Researcher: The target is the FAD assembly factor SdhE from Reinekea: MLELDVILLPFTEKRYRDLSPEDQRDYHALINCEDQDLFNWFMEKAVCPDPSIRRMVNLVLEHARQG

The starting nanobody, numbered sequentially, is: QVQLQESGGGLVQAGGSLRLSCAASGSFSKMLLSGWYRQAPGKQRELLASITSDGRANYADSVKDRFTISRDNAKNTVYLQINSLKPEDTAVYYCNSLLQLDGRRLRSYWGQGTQVTVSS

Predicted starting complex, target first:
């Protein structure tokens, strides 16, 4: 089962610090969402209706895929 | 049971300073990302400053020169030094932390808030 920490931890530790202030605010909004929503978005079972959070989900997934 | 508790708020005259503290307690392994927010009546909660587990701080432009965020990992505490206070800084100040819990789960927590009131 995919664990949220496998996706979020590398981004939080390595990528967050270099985000713009706006993107940092949006990342905080993402991590404060419900775990079930986060799971569904990162497993690509649903698309977040909020454009700014959706952009953050995609940025986190992009980072995870670059490995 | 994890809790964040803010302290250090109060009434202060314009030009003064306060040091806010946010202590995390309970069963967790690491504070990954912490932030300080404020919310004035009728306004949205705004992010003021953040700090990563390795100590890198980031600030909103509105407070960049007056506020300093820091952390003490031994005490699991995040601080916000707020200097040169203005009446416009009057708000409830909240901390938020993304914690790594047992079992490698990540979960975000909020404190209860601490009131800062700046008189002119």
């Amino acid at each position: 089962m995919l664990e949220l920490d496998v996706i979020l931890l590398p981004f939080t530790e390595k990528r967050y610090r270099d985000l713009s202030p706006e993107d940092q605010r949006d990342y905080h909004a993402l991590i404060n969402c419900e775990d079930q929503d986060l799971f569904n978005w990162f497993m690509e079972k649903a698309v977040c209706p909020d454009p700014s959070i959706r952009r953050m989900v995609n940025l986190v997934l992009e980072h995870a895929r670059q490995g | 049971q994890v809790q964040l508790q803010e302290s250090g708020g109060g009434l202060v005259q314009a030009g003064g300073s306060l040091r806010l503290s946010c202590a995390a307690s309970g069963s967790f392994s690491k504070m990954l990302l912490s932030g300080w927010y404020r919310q004035a009546p009728g306004k949205q909660r705004e992010l003021l400053a953040s700090i990563t587990s390795d100590g890198r701080a980031n600030y909103a432009d509105s407070v960049k020169d007056r506020f300093t965020i820091s952390r003490d990992n031994a005490k699991n505490t995040v601080y916000l030094q707020i200097n040169s206070l203005k009446p416009e800084d009057t708000a409830v100040y909240y901390c938020n932390s993304l914690l790594q819990l047992d079992g490698r789960r990540l979960r975000s927590y909020w404190g209860q808030g601490t009131q800062v009131t700046v008189s002119s």

Modeller: All structures and binding outcomes here are computed, not measured.

Researcher: How would you describe the impact of replacing the binder's aspartate 54 to glutamine, leucine 98 to histidine and leucine 106 to valine?

Modeller: Strongly negative, most likely, with no reliable binding pose. In the starting design, Asp54 forms a salt bridge with the target's Arg17, Leu98 rests against its Ile31, and Leu106 covers its Asp5, Leu8 and Leu9. Losing either charge or hydrophobic contact could be responsible.

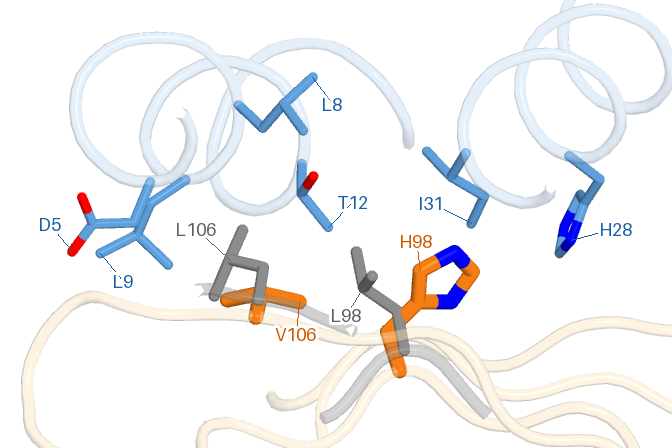
Binder leucine 106 to valine and leucine 98 to histidine on the earlier pose, with old side chains gray, new ones orange and target residues, including Leu8, Leu9 and Ile31, blue. In every panel, a dashed line is a polar contact in that particular model; the text goes by what most predictions agree on, which may be fewer bonds.

Researcher: What is the expected outcome of leucine 98 to glutamate alone?

Modeller: Binding is likely much impaired, and again no convincing pose emerges. A carboxylate is costly to remove from water, and the target's nonpolar Ile31 presumably offers nothing in return.

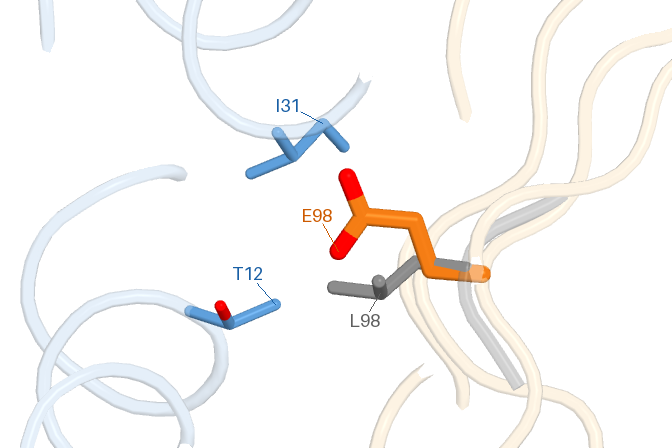
Leucine 98 to glutamate on the earlier pose, near target Thr12 and Ile31.

Researcher: Would you anticipate weaker binding from leucine 33 to arginine, arginine 56 to isoleucine and leucine 98 to valine?

Modeller: Yes, far weaker binding is anticipated, and the binder cannot be placed with confidence. Leu33 in CDR1 nestles among the target's Thr12, Tyr16, Tyr27 and His28, where a long charged chain may fit poorly. However, the binder's Arg56 also gives up its salt bridge to the target's Asp18, and position 98 shrinks, so the cause is unresolved.

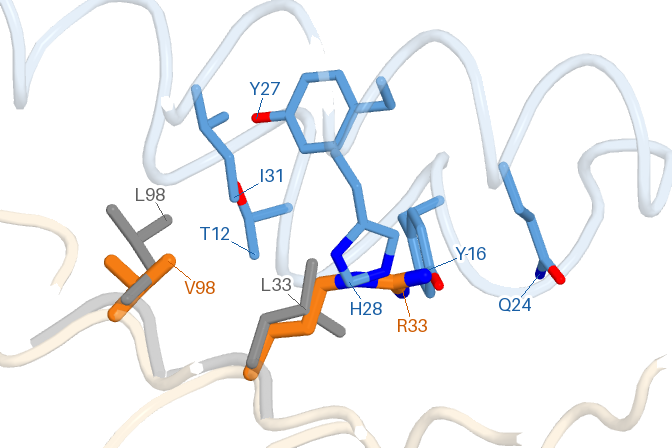
Leucine 33 to arginine and leucine 98 to valine on the earlier pose, around target Tyr16, Tyr27 and Ile31.

Researcher: How does predicted affinity change with leucine 33 to glutamine, serine 50 to threonine and asparagine 58 to serine?

Modeller: It falls sharply, leaving no dependable pose. Glutamine brings a polar amide into Leu33's largely aromatic surroundings. The other replacements may disturb two CDR2 hydrogen bonds, from Ser50 to the target's Tyr16 and from Asn58 to its Gln24.

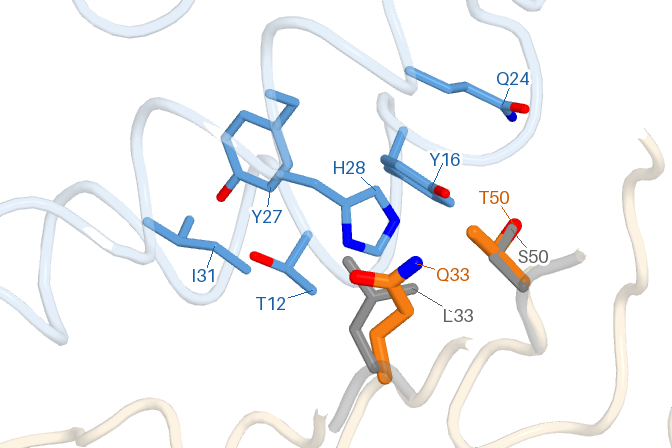
Leucine 33 to glutamine and serine 50 to threonine on the earlier pose, near target Tyr16, Tyr27 and His28.

Researcher: What impact does serine 108 to alanine have on binding?

Modeller: Positive, most likely, and this candidate becomes the incumbent. Ser108 in CDR3 hydrogen-bonds to the target's Asn32, whereas alanine packs against both Asn32 and Ile31. The nonpolar contact seems worth more than the hydroxyl, even though the binder's Asn58 also loses its hydrogen bond to the target's Gln24.

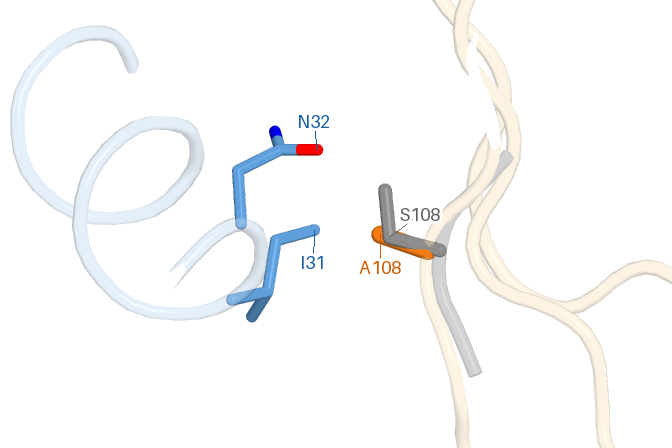
Serine 108 to alanine beside target Ile31 and Asn32.

Researcher: What do you expect from leucine 32 to glycine with arginine 105 to glycine?

Modeller: Binding is likely impaired relative to the incumbent. Leu32 lies against the target's Leu9, and glycine holds no lasting contact. Position 105 only grazes the target's N-terminal region either way. Hydrogen bonds form elsewhere, but the binder's Tyr37 loses the target's His28. Reduced packing and looser loops could both contribute.

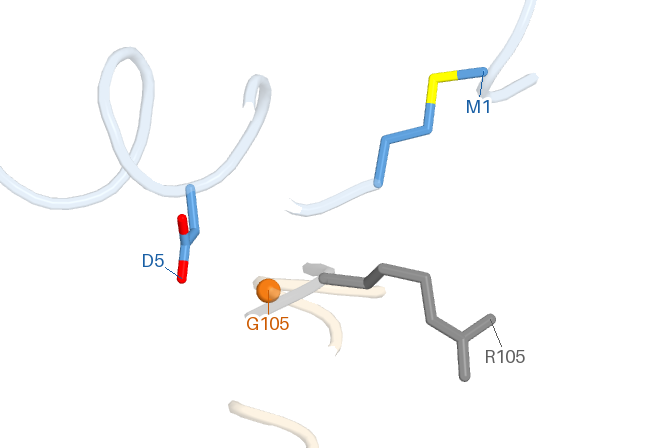
Arginine 105 to glycine near target Met1 and Asp5.

Researcher: Would leucine 33 to phenylalanine, leucine 98 to methionine and alanine 108 to serine bind less well?

Modeller: Yes, much weaker binding is anticipated, without a trustworthy pose. Positions 33 and 98 stay hydrophobic but change shape, which may spoil their fit around the target's Tyr27 and Ile31. Serine 108 alone is an unlikely explanation for the lost pose, since the starting design docks with it.

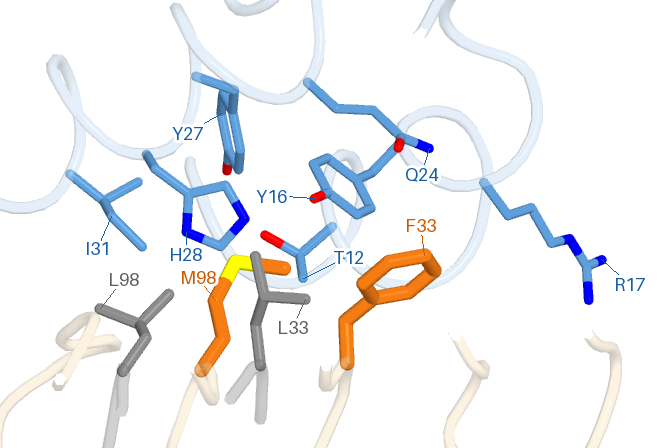
Leucine 33 to phenylalanine and leucine 98 to methionine near target Tyr16, Tyr27 and Ile31.

Researcher: And the predicted affinity for leucine 33 to phenylalanine by itself?

Modeller: It drops steeply, so this replacement suffices to unsettle the pose. I infer that the space among the target's Thr12, Tyr16, Tyr27 and His28 suits a branched aliphatic chain better than a rigid ring.

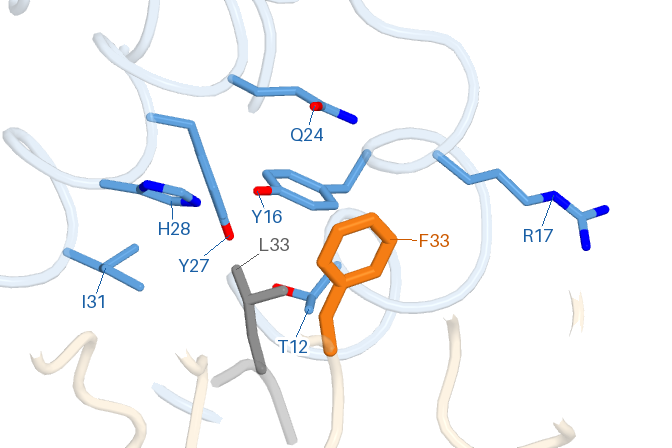
Leucine 33 to phenylalanine among target Thr12, Tyr16, Tyr27 and His28.

Researcher: How would you describe the impact of serine 50 to threonine with leucine 106 to lysine?

Modeller: Very negative, most likely, with no clear docking arrangement. Lysine might pair with the target's Asp5, but it replaces a leucine that also packs against Leu8. Threonine's extra methyl may crowd the target's Tyr16. Their effects cannot be separated here.

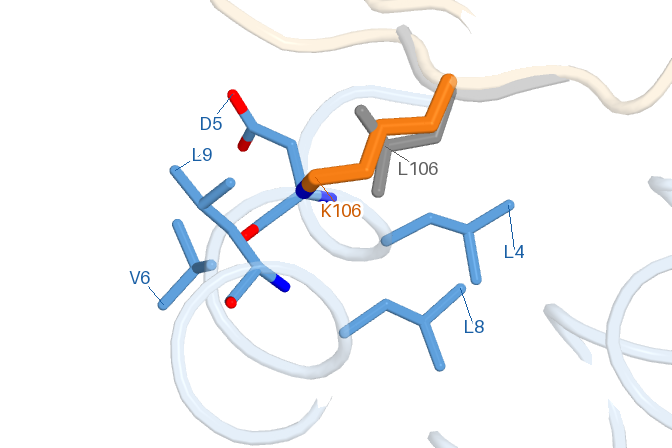
Leucine 106 to lysine on the earlier pose, near target Asp5, Leu8 and Leu9.

Researcher: What outcome is expected for asparagine 96 to arginine with arginine 104 to lysine?

Modeller: Binding is likely impaired. Arg96 keeps the hydrogen bond to the target's Asn32 and adds packing. Lys104, though, lies against the target's Leu9 instead of forming arginine's salt bridge with Asp5. That loss may matter, as may the binder's Tyr37 shifting from the target's His28 to Asn32.

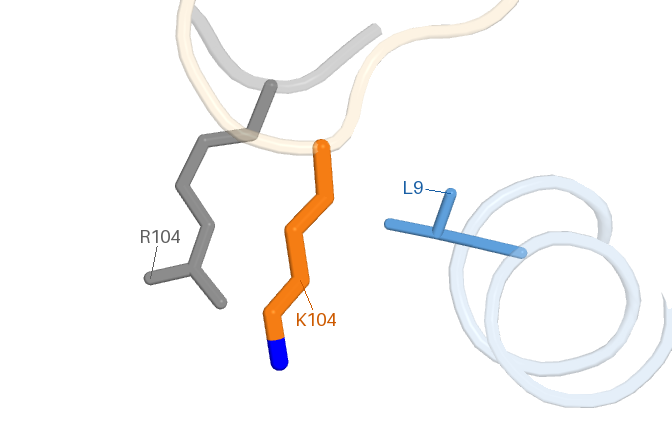
Arginine 104 to lysine beside target Leu9, with the old binder laid onto the new pose.

Researcher: Would you anticipate weaker binding with leucine 33 to tyrosine?

Modeller: Yes, I anticipate far weaker binding, and the pose becomes uncertain. As with phenylalanine, the ring probably fits badly between the target's Tyr16, Tyr27 and His28, and adding a hydroxyl brings no rescue.

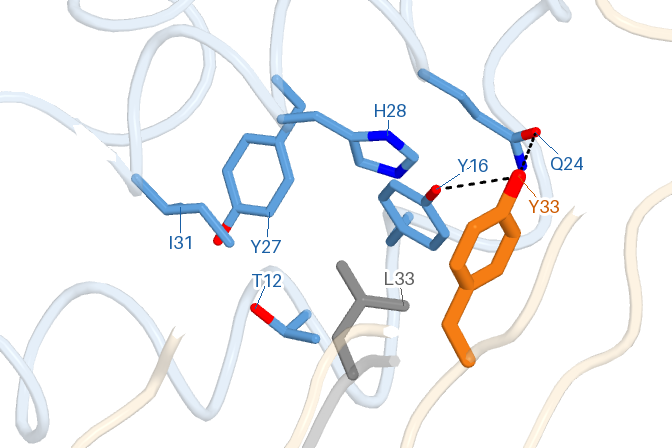
Leucine 33 to tyrosine among target Tyr16, Tyr27 and His28.

Researcher: What happens to predicted affinity with lysine 30 to arginine, arginine 56 to serine and asparagine 58 to phenylalanine?

Modeller: It rises, and all three carry forward into the new incumbent. Arg30 preserves the salt bridge to the target's Glu13. Ser56 removes a positive charge close to the target's Arg17, plausibly easing repulsion. Phe58 spreads across the target's Tyr16, Arg17 and Gln24, where asparagine reaches only Gln24. No single replacement can be credited.

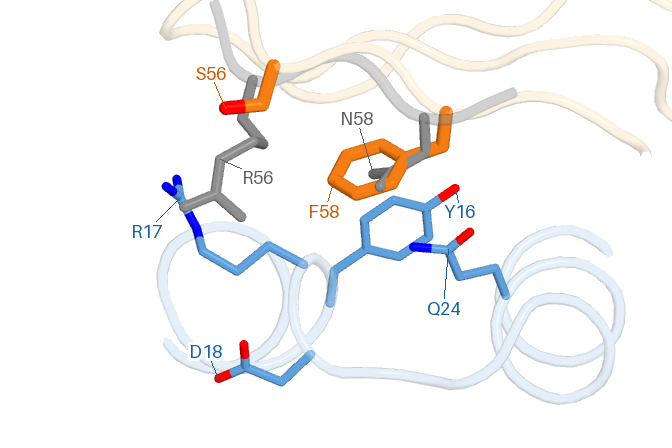
Asparagine 58 to phenylalanine and arginine 56 to serine near target Tyr16, Arg17, Asp18 and Gln24.

Researcher: What is the impact of arginine 30 to serine, threonine 52 to asparagine and phenylalanine 58 to asparagine?

Modeller: Strongly negative, most likely. Ser30 loses the salt bridge to the target's Glu13, and Asn58 retains only its Gln24. Asn52 trades packing on the target's Tyr16 for a hydrogen bond to the backbone of Thr12, which apparently cannot compensate.

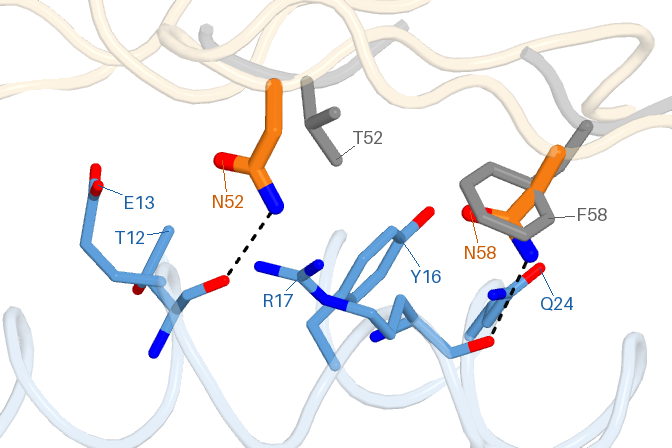
Phenylalanine 58 to asparagine and threonine 52 to asparagine near target Thr12, Tyr16 and Gln24.

Researcher: What do you expect from phenylalanine 28 to valine with glycine 103 to aspartate?

Modeller: Binding is likely improved, making this the incumbent. Neither position touches the target consistently, before or after, so the contacts do not explain the gain.

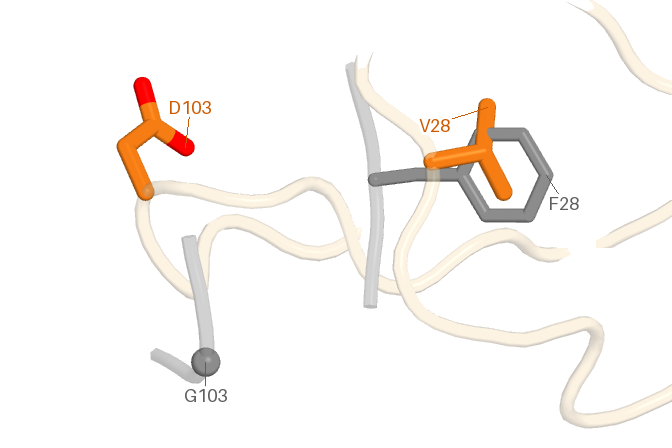
Glycine 103 to aspartate and phenylalanine 28 to valine, with the old binder laid onto the new pose and no target residue near enough to draw.

Researcher: Would arginine 30 to tyrosine with leucine 33 to tyrosine bind less well?

Modeller: Yes, much weaker binding is anticipated, with no credible pose. Tyr30 cannot form a salt bridge with the target's Glu13, but Tyr33 already disrupts docking alone, so this says little about position 30.

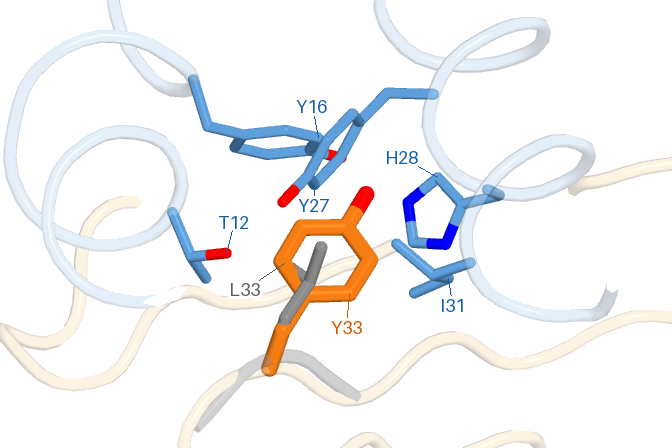
Leucine 33 to tyrosine on the earlier pose, near target Thr12, Tyr16, Tyr27 and His28.

Researcher: How does predicted affinity respond to threonine 52 to isoleucine, serine 56 to threonine and phenylalanine 58 to threonine?

Modeller: It falls. Ile52 extends its packing from the target's Tyr16 to Arg17, and Thr56, like serine, only brushes Arg17. Thr58 keeps Gln24 but loses Tyr16 and Arg17, so the missing ring is a plausible cause.

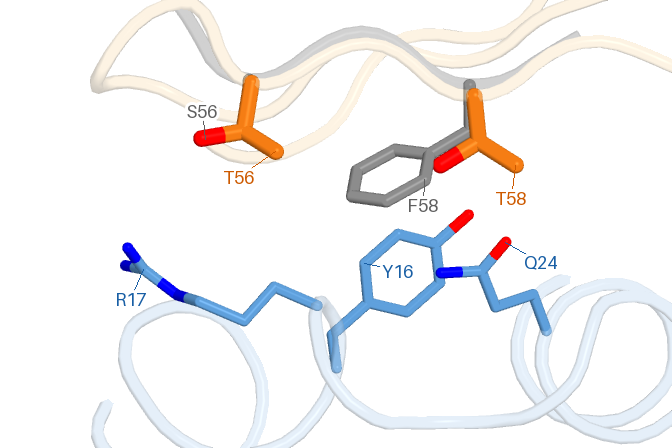
Phenylalanine 58 to threonine and serine 56 to threonine near target Tyr16, Arg17 and Gln24.

Researcher: How would you describe the impact of phenylalanine 58 to asparagine with alanine 108 to serine?

Modeller: Very negative, most likely. Hydrogen bonds to the target's Gln24 and Asn32 return, but these positions stop packing against its Tyr16, Arg17 and Ile31. Together they seem better served by nonpolar contact, perhaps because water competes for those hydrogen bonds.

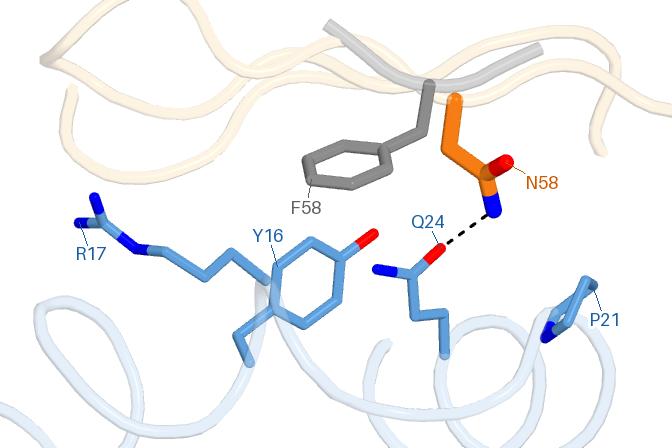
Phenylalanine 58 to asparagine near target Tyr16, Arg17 and Gln24.

Researcher: Which design is best overall?

Modeller: The one carrying Val28, Arg30, Ser56, Phe58, Asp103 and Ala108. It has a confidently modelled interface and is predicted to bind far better than the start: QVQLQESGGGLVQAGGSLRLSCAASGSVSRMLLSGWYRQAPGKQRELLASITSDGSAFYADSVKDRFTISRDNAKNTVYLQINSLKPEDTAVYYCNSLLQLDDRRLRAYWGQGTQVTVSS

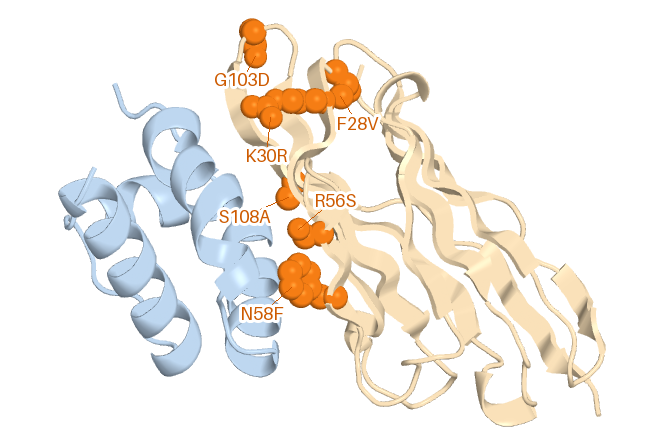
The final complex, with the target pale blue, the binder pale orange and side chains that differ from the start as orange spheres.

Researcher: What does this target want from a binder?

Modeller: The predictions favor close nonpolar packing on its helices. The binder's Leu33 fits among the target's Thr12, Tyr16, Tyr27 and His28, with framework Leu47 against Arg25 and His28. Binder Leu98 and a small nonpolar Ala108 meet Ile31, while Leu32 and Leu106 cover the patch around Leu9. An aromatic ring at 58 spans the target's Tyr16, Arg17 and Gln24.

Around that packing, the favored design has a positive residue at 30 for the target's Glu13, Asp54 for its Arg17, and a small neutral residue at 56. Binder Ser50 hydrogen-bonds to Tyr16, and Asn96 and Trp110 to Asn32, though these preferences are not tested singly.

The predictions argue most clearly against rings at 33 and glutamate at 98, and more tentatively against polar residues at 33 or trading the packing at 58 and 108 for hydrogen bonds.